Q: The target is a nucleic acid/nucleotide deaminase domain-containing protein from Streptomyces: HRTPRRLRLPRLQPHLLATPQQARLMIVLRALRTLGLSETAIEGIGARALRGFAEMCTKPKPKALRVAAVQSEDPCIGMIAYYSTELSRMAYAGRKAAGFNSGRNVAVARVPGWNNPKTGDLVVGFSKGNGYHAEDHIFDQLKAKGFKPSQIVELYTERSPCDICKPKLAAELAPGTPISWSVLNGPGSGDMLYAMIQALERPTFKRSAEEQ

The starting design is a 71-residue minibinder: MSRLPRTLADVYEDLVILPRSDEQFEAAVYRAIEAYKRGRFPRLSPEQFGEFLAQAALESGLLEQRRRAAQ

Computed backbone of the complex, before any changes:
């Protein structure tokens, strides 16, 4: 009888399991063995989760994530709690107003002078699938009213920019434009976003107003 | 010890919002796996469900770390 081999993950050795995140990730990875996943698949899940959720998420966020840094290997710099900022709350309000109940992305841009009767300077964009991202919808709305993407002074996207959107944002937005998100883009990110939004509506979840 | 989650929102609440200890978190993970085995999340492959749980674990741990820092 062979002793079960310990999962080999960077920073998850016992002497490196200093954070609750690492401890709870290890709990999940051990439990996944009961689903019939191979050790290689489980190790891959853990490695991808750690790369997408760097420890810098536990530190004070920088004042702004620069557009050029959107391609940074530290995605936690742009991460904020859902519903915790004006733009994030507007993404939620836009979903409700539009009946947009999927895990597809919503983004919100602040554009001085936009002057929408219902949203003020905030432009809400929805992903429509088939390569039409929420950012594309924002850009199309701006163009229709004679605004340019370089007039965006702040961008929030519920899921972090994908590899297609990163270079577009770097090309279109003014240098230094802050960008934030609440869910890391990747496998299952739509289900995570949907679950988070549904849980937000429950009595047990305190809304961001209590955090301000 | 309670009821199994019926939706992914139940799983999110059980893993991220409600636990106050690693033991409570672990119990919630096994309940979520049991719900998966009973076919409650048929659109997710085992790997996709595993990715969901792993992300929830990291968020759960981050919230716990922040609670400890606030004490």
């Amino acid at each position: 009888h062979r002793t079960p081999r310990r999962l080999r993950l960077p920073r998850l050795q016992p002497h490196l399991l200093a954070t609750p995140q690492q401890a709870r990730l290890m709990i999940v990875l051990r439990a996944l063995r009961t689903l019939g996943l191979s050790e290689t698949a489980i190790e891959g899940i853990g490695a991808r989760a750690l790369r997408g959720f760097a420890e810098m998420c536990t530190k004070p966020k920088p004042k702004a994530l620069r557009v050029a840094a959107v391609q940074s290997e530290d995605p936690c710099i742009g991460m904020i709690a859902y519903y915790s900022t004006e733009l994030s709350r507007m993404a939620y309000a836009g979903r409700k107003a539009a009946g947009f109940n999927s895990g597809r992305n919503v983004a919100v841009a602040r554009v001085p002078g936009w002057n929408n009767p219902k949203t003020g300077d905030l432009v809400v964009g929805f992903s429509k699938g088939n390569g039409y991202h929420a950012e594309d919808h924002i850009f199309d709305q701006l163009k229709a009213k004679g605004f340019k993407p370089s007039q965006i002074v702040e961008l929030y996207t519920e899921r972090s920019p994908c590899d297609i959107c990163k270079p577009k944002l770097a090309a279109e937005l003014a240098p230094g434009t802050p960008i934030s998100w609440s869910v890391l883009n990747g496998p299952g990110s739509g289900d995570m976003l949907y679950a988070m939004i549904q849980a937000l509506e429950r009595p047990t979840f305190k809304r961001s107003a209590e955090e301000q | 010890m309670s009821r199994l989650p019926r939706t992914l929102a139940d799983v999110y609440e059980d893993l991220v919002i409600l636990p106050r200890s690693d033991e409570q978190f672990e119990a919630a993970v096994y309940r979520a796996i049991e719900a998966y085995k009973r076919g409650r999340f048929p659109r997710l492959s085992p790997e996709q469900f595993g990715e969901f749980l792993a992300q929830a674990a990291l968020e759960s741990g981050l919230l716990e770390q922040r609670r400890r820092a606030a004490q």

Where do they meet?

A: On a mostly helical site. Binder helix 1 lies against target Met192, Met196 and Arg202, helix 2 follows target Arg24 to Leu35, and helix 3 reaches target Gln21, Arg48 and Phe53. All structures and effects on binding here are computed predictions, not measurements. Each step edits the binder and is compared with the baseline, the best design so far.

Q: Gln55 in helix 3 grazes target Val183, Leu184 and Met192. Would Gln55 to Asn mature affinity?

A: No, predicted affinity stays flat. Asn hydrogen-bonds to the backbone of target Leu184 and rests on Met192, but packing lost by binder Leu58 and Leu62 may offset that.

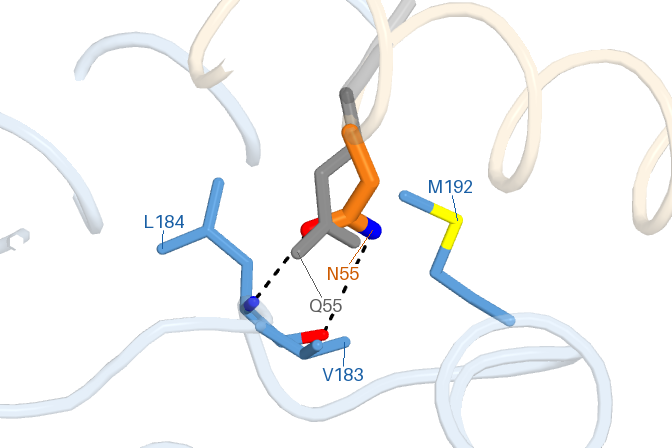
Gln55 to Asn near target Val183, Leu184 and Met192, with the old side chain gray, the new one orange and target residues blue. Here and below, any dashes link polar atoms that lie close in one sampled model; a bond that most other predictions lack is treated as absent in the text.

Q: Val29 in helix 2 touches target Val28, and Leu62 in helix 3 touches target Gln21 and Phe53. Do Val29 to Leu and Leu62 to Lys loosen the hold?

A: No, the modelled hold is unaffected. Leu29 adds target Ile27 and Ala31. Lys62 trades its old packing for a salt bridge to target Asp74 and a hydrogen bond to the Met79 backbone, perhaps an even exchange.

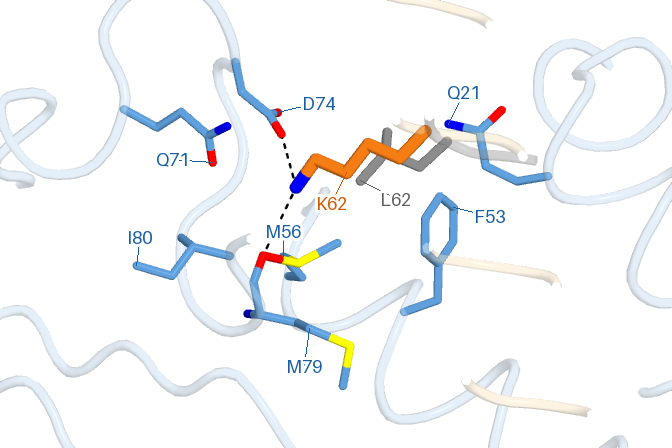
Leu62 to Lys near target Gln21, Phe53, Asp74 and Met79.

Q: In helix 3, Ala57 rests on target Arg24 and Val28, while Arg66 has no steady partner. Would I regret ordering Ala57 to Gly with Arg66 to Lys?

A: Not really; predicted binding is about unchanged. Gly57 only skims target Gln21, Arg24 and Val28, and Lys66 brushes target Ser84. New contacts from binder Arg20 and Asp22 may compensate for the lost methyl group.

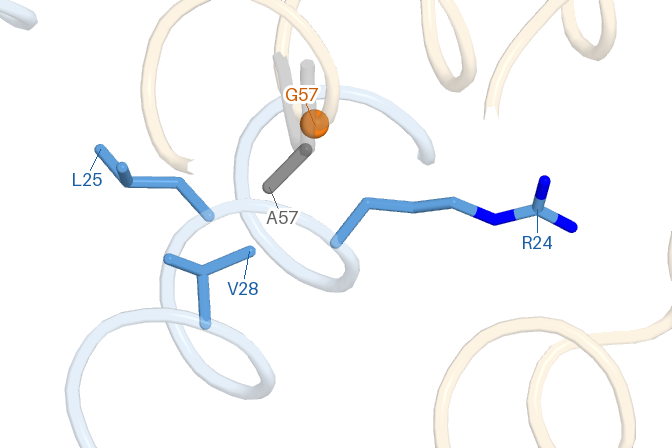
Ala57 to Gly near target Arg24, Leu25 and Val28.

Q: Ala9 in helix 1 touches target Gln198, and Phe25 in helix 2 covers target Arg24, Ile27 and Val28. Do Ala9 to Val and Phe25 to Trp make a better binder?

A: No, it is predicted to be on par. Val9 adds target Ala195, Ala199 and Arg202, while Trp25 keeps the same partners. Extra bulk here seems to offer little.

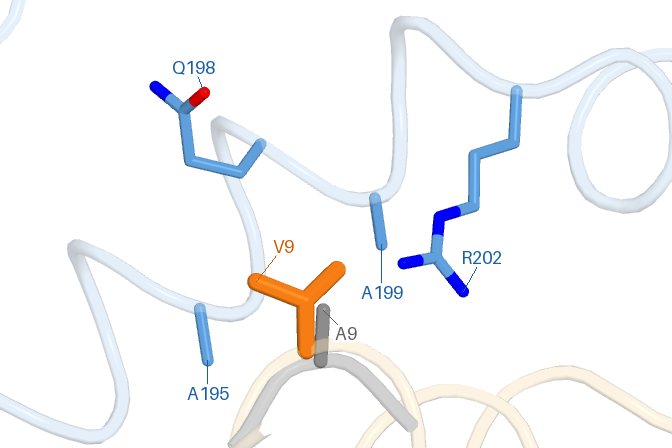
Ala9 to Val near target Ala195, Gln198, Ala199 and Arg202.

Q: Back at that light contact with target Val183, Leu184 and Met192, would Gln55 to His raise affinity?

A: No, computed affinity stays level. The ring lies against target Met79, Val183 and Met192 and hydrogen-bonds to the Ser182 backbone. The contacts don't explain why this brings no gain.

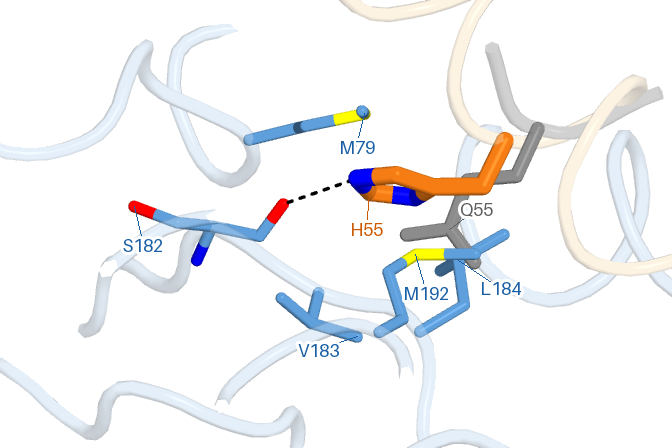
Gln55 to His near target Met79, Ser182, Val183 and Met192.

Q: Tyr12 in helix 1 covers target Met192, Met196 and Ala199, and Pro46 in helix 3 meets target Leu37. Do Tyr12 to Ala and Pro46 to Gly reduce the hold?

A: No, the predicted hold is much the same. Ala12 keeps only target Met192, Gly46 grazes target Leu35 and Leu37, and binder Asp10 loses its salt bridge. New packing by binder Ala57 and Glu59 may make up the difference.

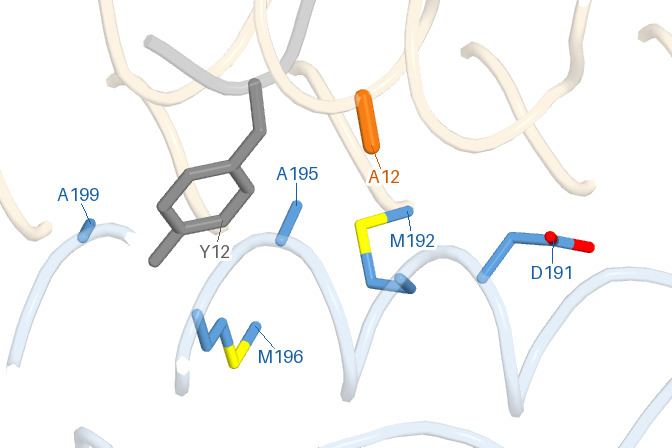
Tyr12 to Ala near target Met192, Met196 and Ala199.

Q: Ile17 in helix 1 leans on target Phe205. Is Ile17 to Met an order I'd regret?

A: Not really; binding is expected to stay similar. Met also reaches target Ala199, but either hydrophobic side chain apparently serves.

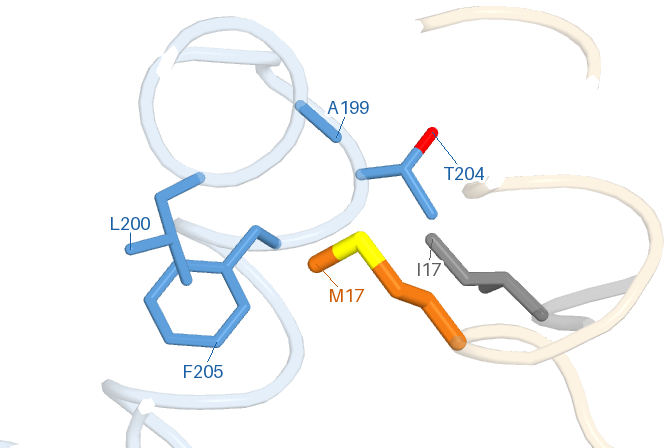
Ile17 to Met near target Ala199 and Phe205.

Q: Glu64 in helix 3 lies against target Pro20 and Arg24. Does Glu64 to His beat the baseline?

A: No, they are on par in the predictions. His keeps both partners, which may be why. The starting design remains the baseline.

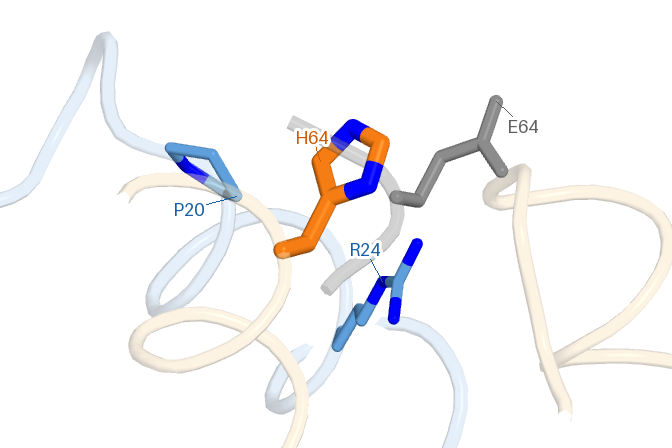
Glu64 to His near target Pro20 and Arg24.

Q: Leu63 in helix 3 has no steady partner, and Gln55 still skims target Val183, Leu184 and Met192. Would Gln55 to Asn with Leu63 to Arg mature affinity?

A: Yes, predicted affinity rises, and both edits enter the baseline. Asn55 touches target Val183 and Met192 and hydrogen-bonds to the Leu184 backbone. Arg63 reaches target Ala81 and bonds to the Tyr82 backbone, a natural partner for a long hydrogen-bond donor. Since Asn55 alone is neutral, the gain probably comes from Arg63 or the pairing.

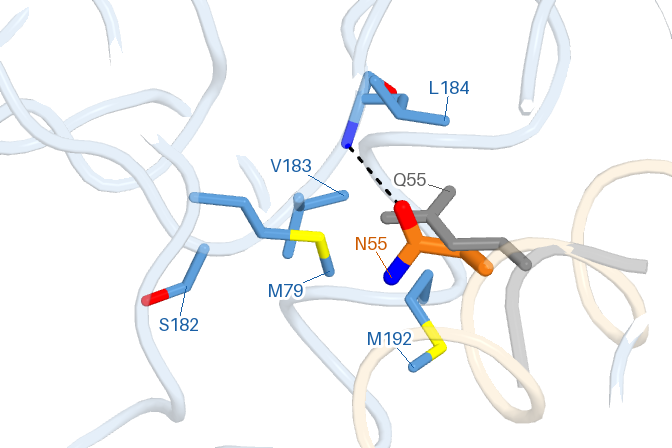
Gln55 to Asn near target Val183, Leu184 and Met192.

Q: In helix 3, Glu59 now touches target Ala81 and bonds to the Tyr82 backbone, while Gly61 grazes target Pro20, Gln21 and Arg24. Do Glu59 to Trp and Gly61 to Glu weaken the hold?

A: Yes, the modelled hold is reduced. Trp59 switches to target Phe53, Met79, Ser182 and Met196. Glu61 presses on target Gln21 and Arg24, bonding to the latter's backbone. Binder Leu44, Pro46 and Asn55 lose contacts, so added bulk may shift the helix, though neither edit can be singled out.

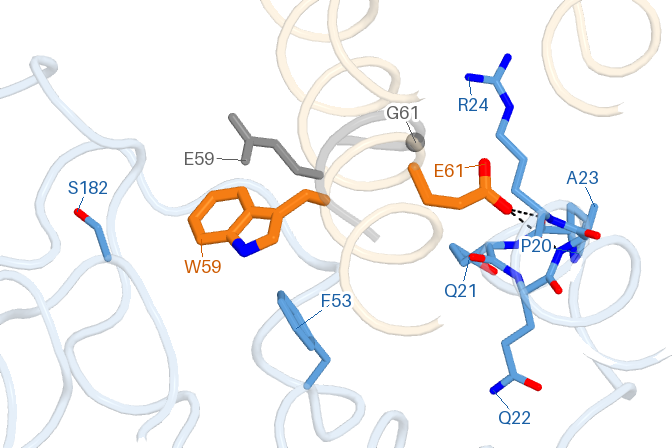
Glu59 to Trp and Gly61 to Glu near target Gln21, Arg24, Phe53 and Ser182.

Q: Arg66 now brushes target Ser84 and Gln212. Would I regret Arg66 to Lys on its own?

A: No, it improves predicted binding and joins the baseline. Lys only grazes target Gln212, while binder Asn55 gains a hydrogen bond to the backbone of target Ser182, so the effect may be indirect. The earlier neutral result involves Gly57 and a different baseline.

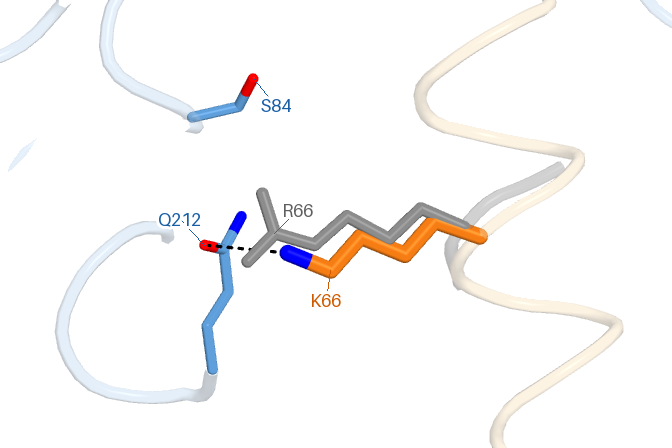
Arg66 to Lys near target Ser84 and Gln212.

Q: Asp22 in helix 2 forms a salt bridge with target Arg24, and Glu59 contacts target Ala81 and Tyr82. Do Asp22 to Val and Glu59 to Trp give a better binder?

A: No, it is predicted to be a far poorer one. Val22 gives up the salt bridge, and Trp59 lodges among target Met79, Ile80, Ala81, Ser182 and Met196. Lost charge pairing, crowding or both could be responsible.

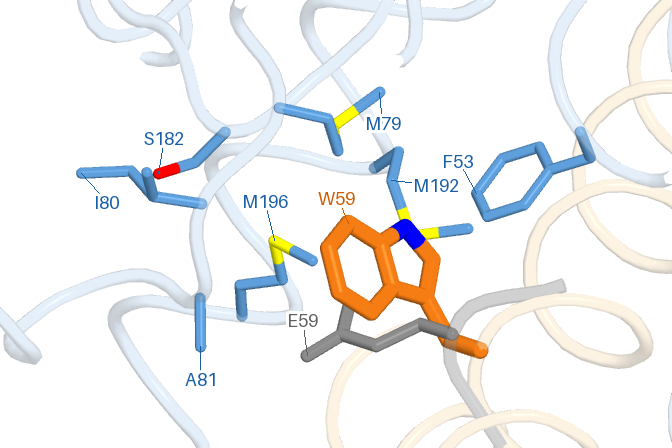
Glu59 to Trp near target Met79, Ile80, Ala81, Ser182 and Met196.

Q: Lys66 only just reaches target Gln212. Is Lys66 to Leu an affinity-maturing edit?

A: No, it erodes predicted affinity. Leu finds no steady partner, and binder Arg68 loses target Pro20. Lys also outperforms Arg here, so charge alone cannot explain the preference, and the contacts say little.

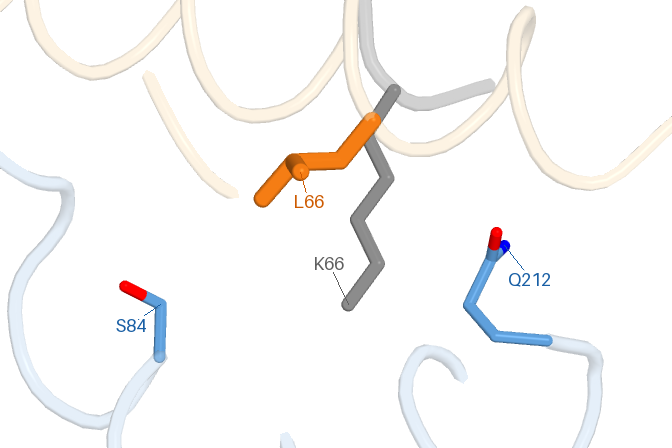
Lys66 to Leu near target Ser84 and Gln212.

Q: Leu62 now nestles against target Gln21, Met79 and Ile80. Does Leu62 to Asn reduce the hold?

A: Yes, the computed hold weakens. Asn hydrogen-bonds to target Gln21 but leaves Met79 and Ile80. A short polar side chain probably covers that hydrophobic patch poorly.

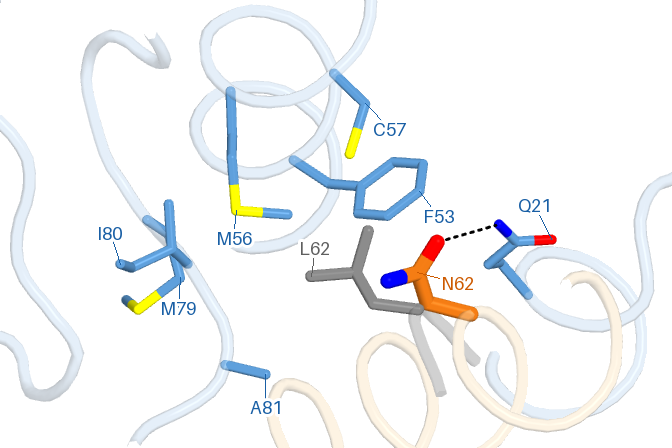
Leu62 to Asn near target Gln21, Met79 and Ile80.

Q: Gly61 sits lightly by target Pro20, Gln21 and Arg24. Would I regret ordering Gly61 to Asp?

A: Probably; predicted binding gets much worse. Asp presses on target Gln21, Gln22 and Arg24 and bonds to the Arg24 and Leu25 backbone, while binder Asn55 and Glu59 lose contacts. Forcing a charge into so tight a space likely costs more than the bonds return.

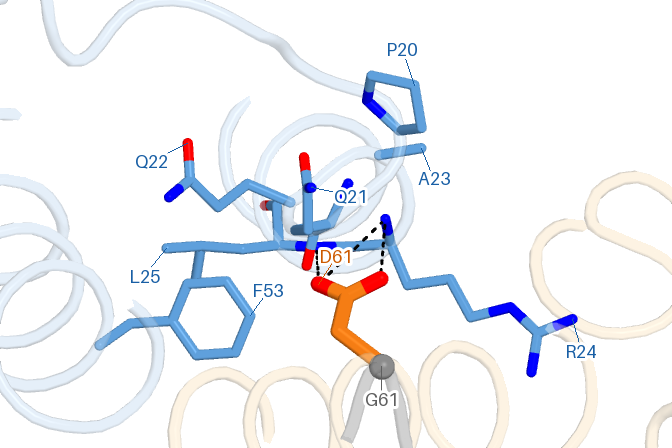
Gly61 to Asp near target Gln21, Gln22, Arg24 and Leu25.

Q: Returning to the contact with target Gln21, Met79 and Ile80, does Leu62 to Tyr make the better binder?

A: No, a far poorer one is predicted. Tyr keeps target Ile80 and hydrogen-bonds to Asp74 but loses Gln21 and Met79, and binder Glu64 loses its salt bridge to target Arg24. The rigid ring may fit badly where flexible Lys is tolerated in an earlier paired edit.

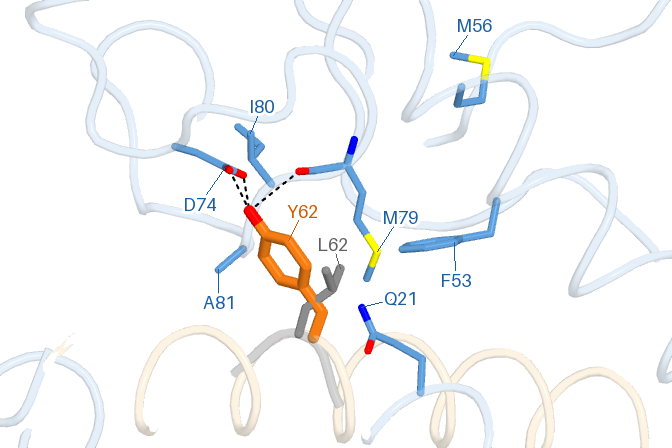
Leu62 to Tyr near target Gln21, Asp74, Met79 and Ile80.

Q: Glu59 still touches target Ala81 and bonds to the Tyr82 backbone. Would Glu59 to Ser mature affinity?

A: Yes, predicted affinity improves, and Ser59 joins the baseline. It merely skims target Met79, Ser182 and Met192, but binder Asn55 and Leu58 now pack against target Leu184, and binder Arg63 hydrogen-bonds to target Ser208. Although some other contacts go, a small uncharged residue may let its neighbours settle better.

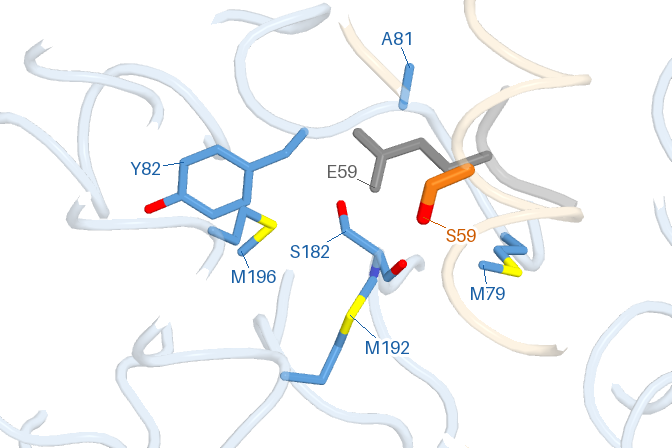
Glu59 to Ser near target Met79, Ala81, Tyr82, Ser182 and Met192.

Q: Leu44, in the loop before helix 3, rests on target Asp191. Does Leu44 to Asn loosen the hold?

A: No, the expected hold is unaffected, and the baseline keeps Leu. Asn hydrogen-bonds to the same aspartate, apparently a fair trade for the packing.

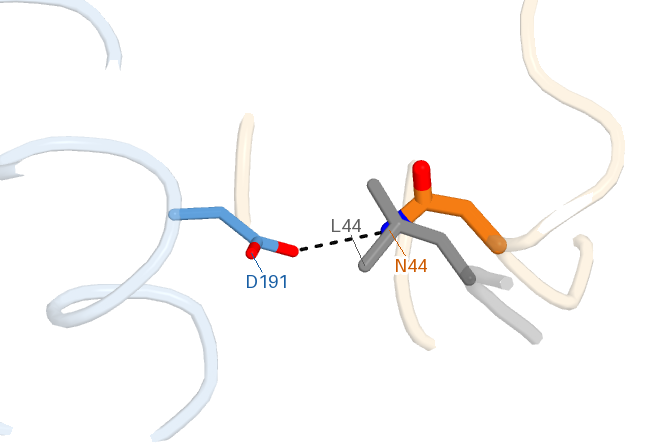
Leu44 to Asn beside target Asp191.

Q: Which design is best overall?

A: The one carrying Gln55 to Asn, Glu59 to Ser, Leu63 to Arg and Arg66 to Lys, all in helix 3. It is predicted to bind far better than the start, with a confidently modelled interface.

Its sequence is: MSRLPRTLADVYEDLVILPRSDEQFEAAVYRAIEAYKRGRFPRLSPEQFGEFLANAALSSGLREQKRRAAQ

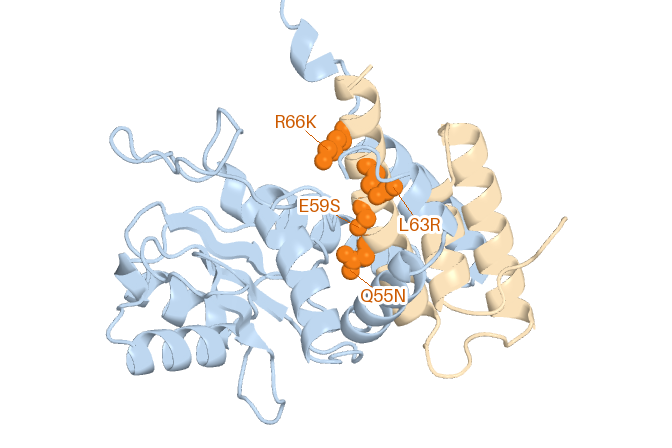
The final complex, with the target pale blue, the binder pale orange and side chains that differ from the start as orange spheres.

Q: What does this target want from a binder?

A: The predictions favor hydrophobic packing flanked by charge pairs. Binder Phe25, Val29 and Ile33 cover the target helix from Arg24 to Leu35, binder Phe52 meets target Met192, and binder Leu58 and Leu62 share target Phe53 and Met79. Acidic binder residues pair with target arginines: Asp10 and Glu13 with Arg202, Asp22 and Glu64 with Arg24, and Glu47 and Glu51 with Arg48. Many of these positions go unedited, so their importance is inferred from contacts.

Along binder helix 3, the predictions favor Asn55 together with Arg63 for hydrogen bonding, small Ser at 59, Gly at 61, Leu at 62 and Lys at 66. They disfavor Asp at 61, Asn or Tyr at 62, Leu at 66, and Trp59 paired with either Glu61 or Val22. The larger hydrophobic residues tried in helices 1 and 2 bring no predicted gain, so extra contact alone is a poor reason to keep an edit.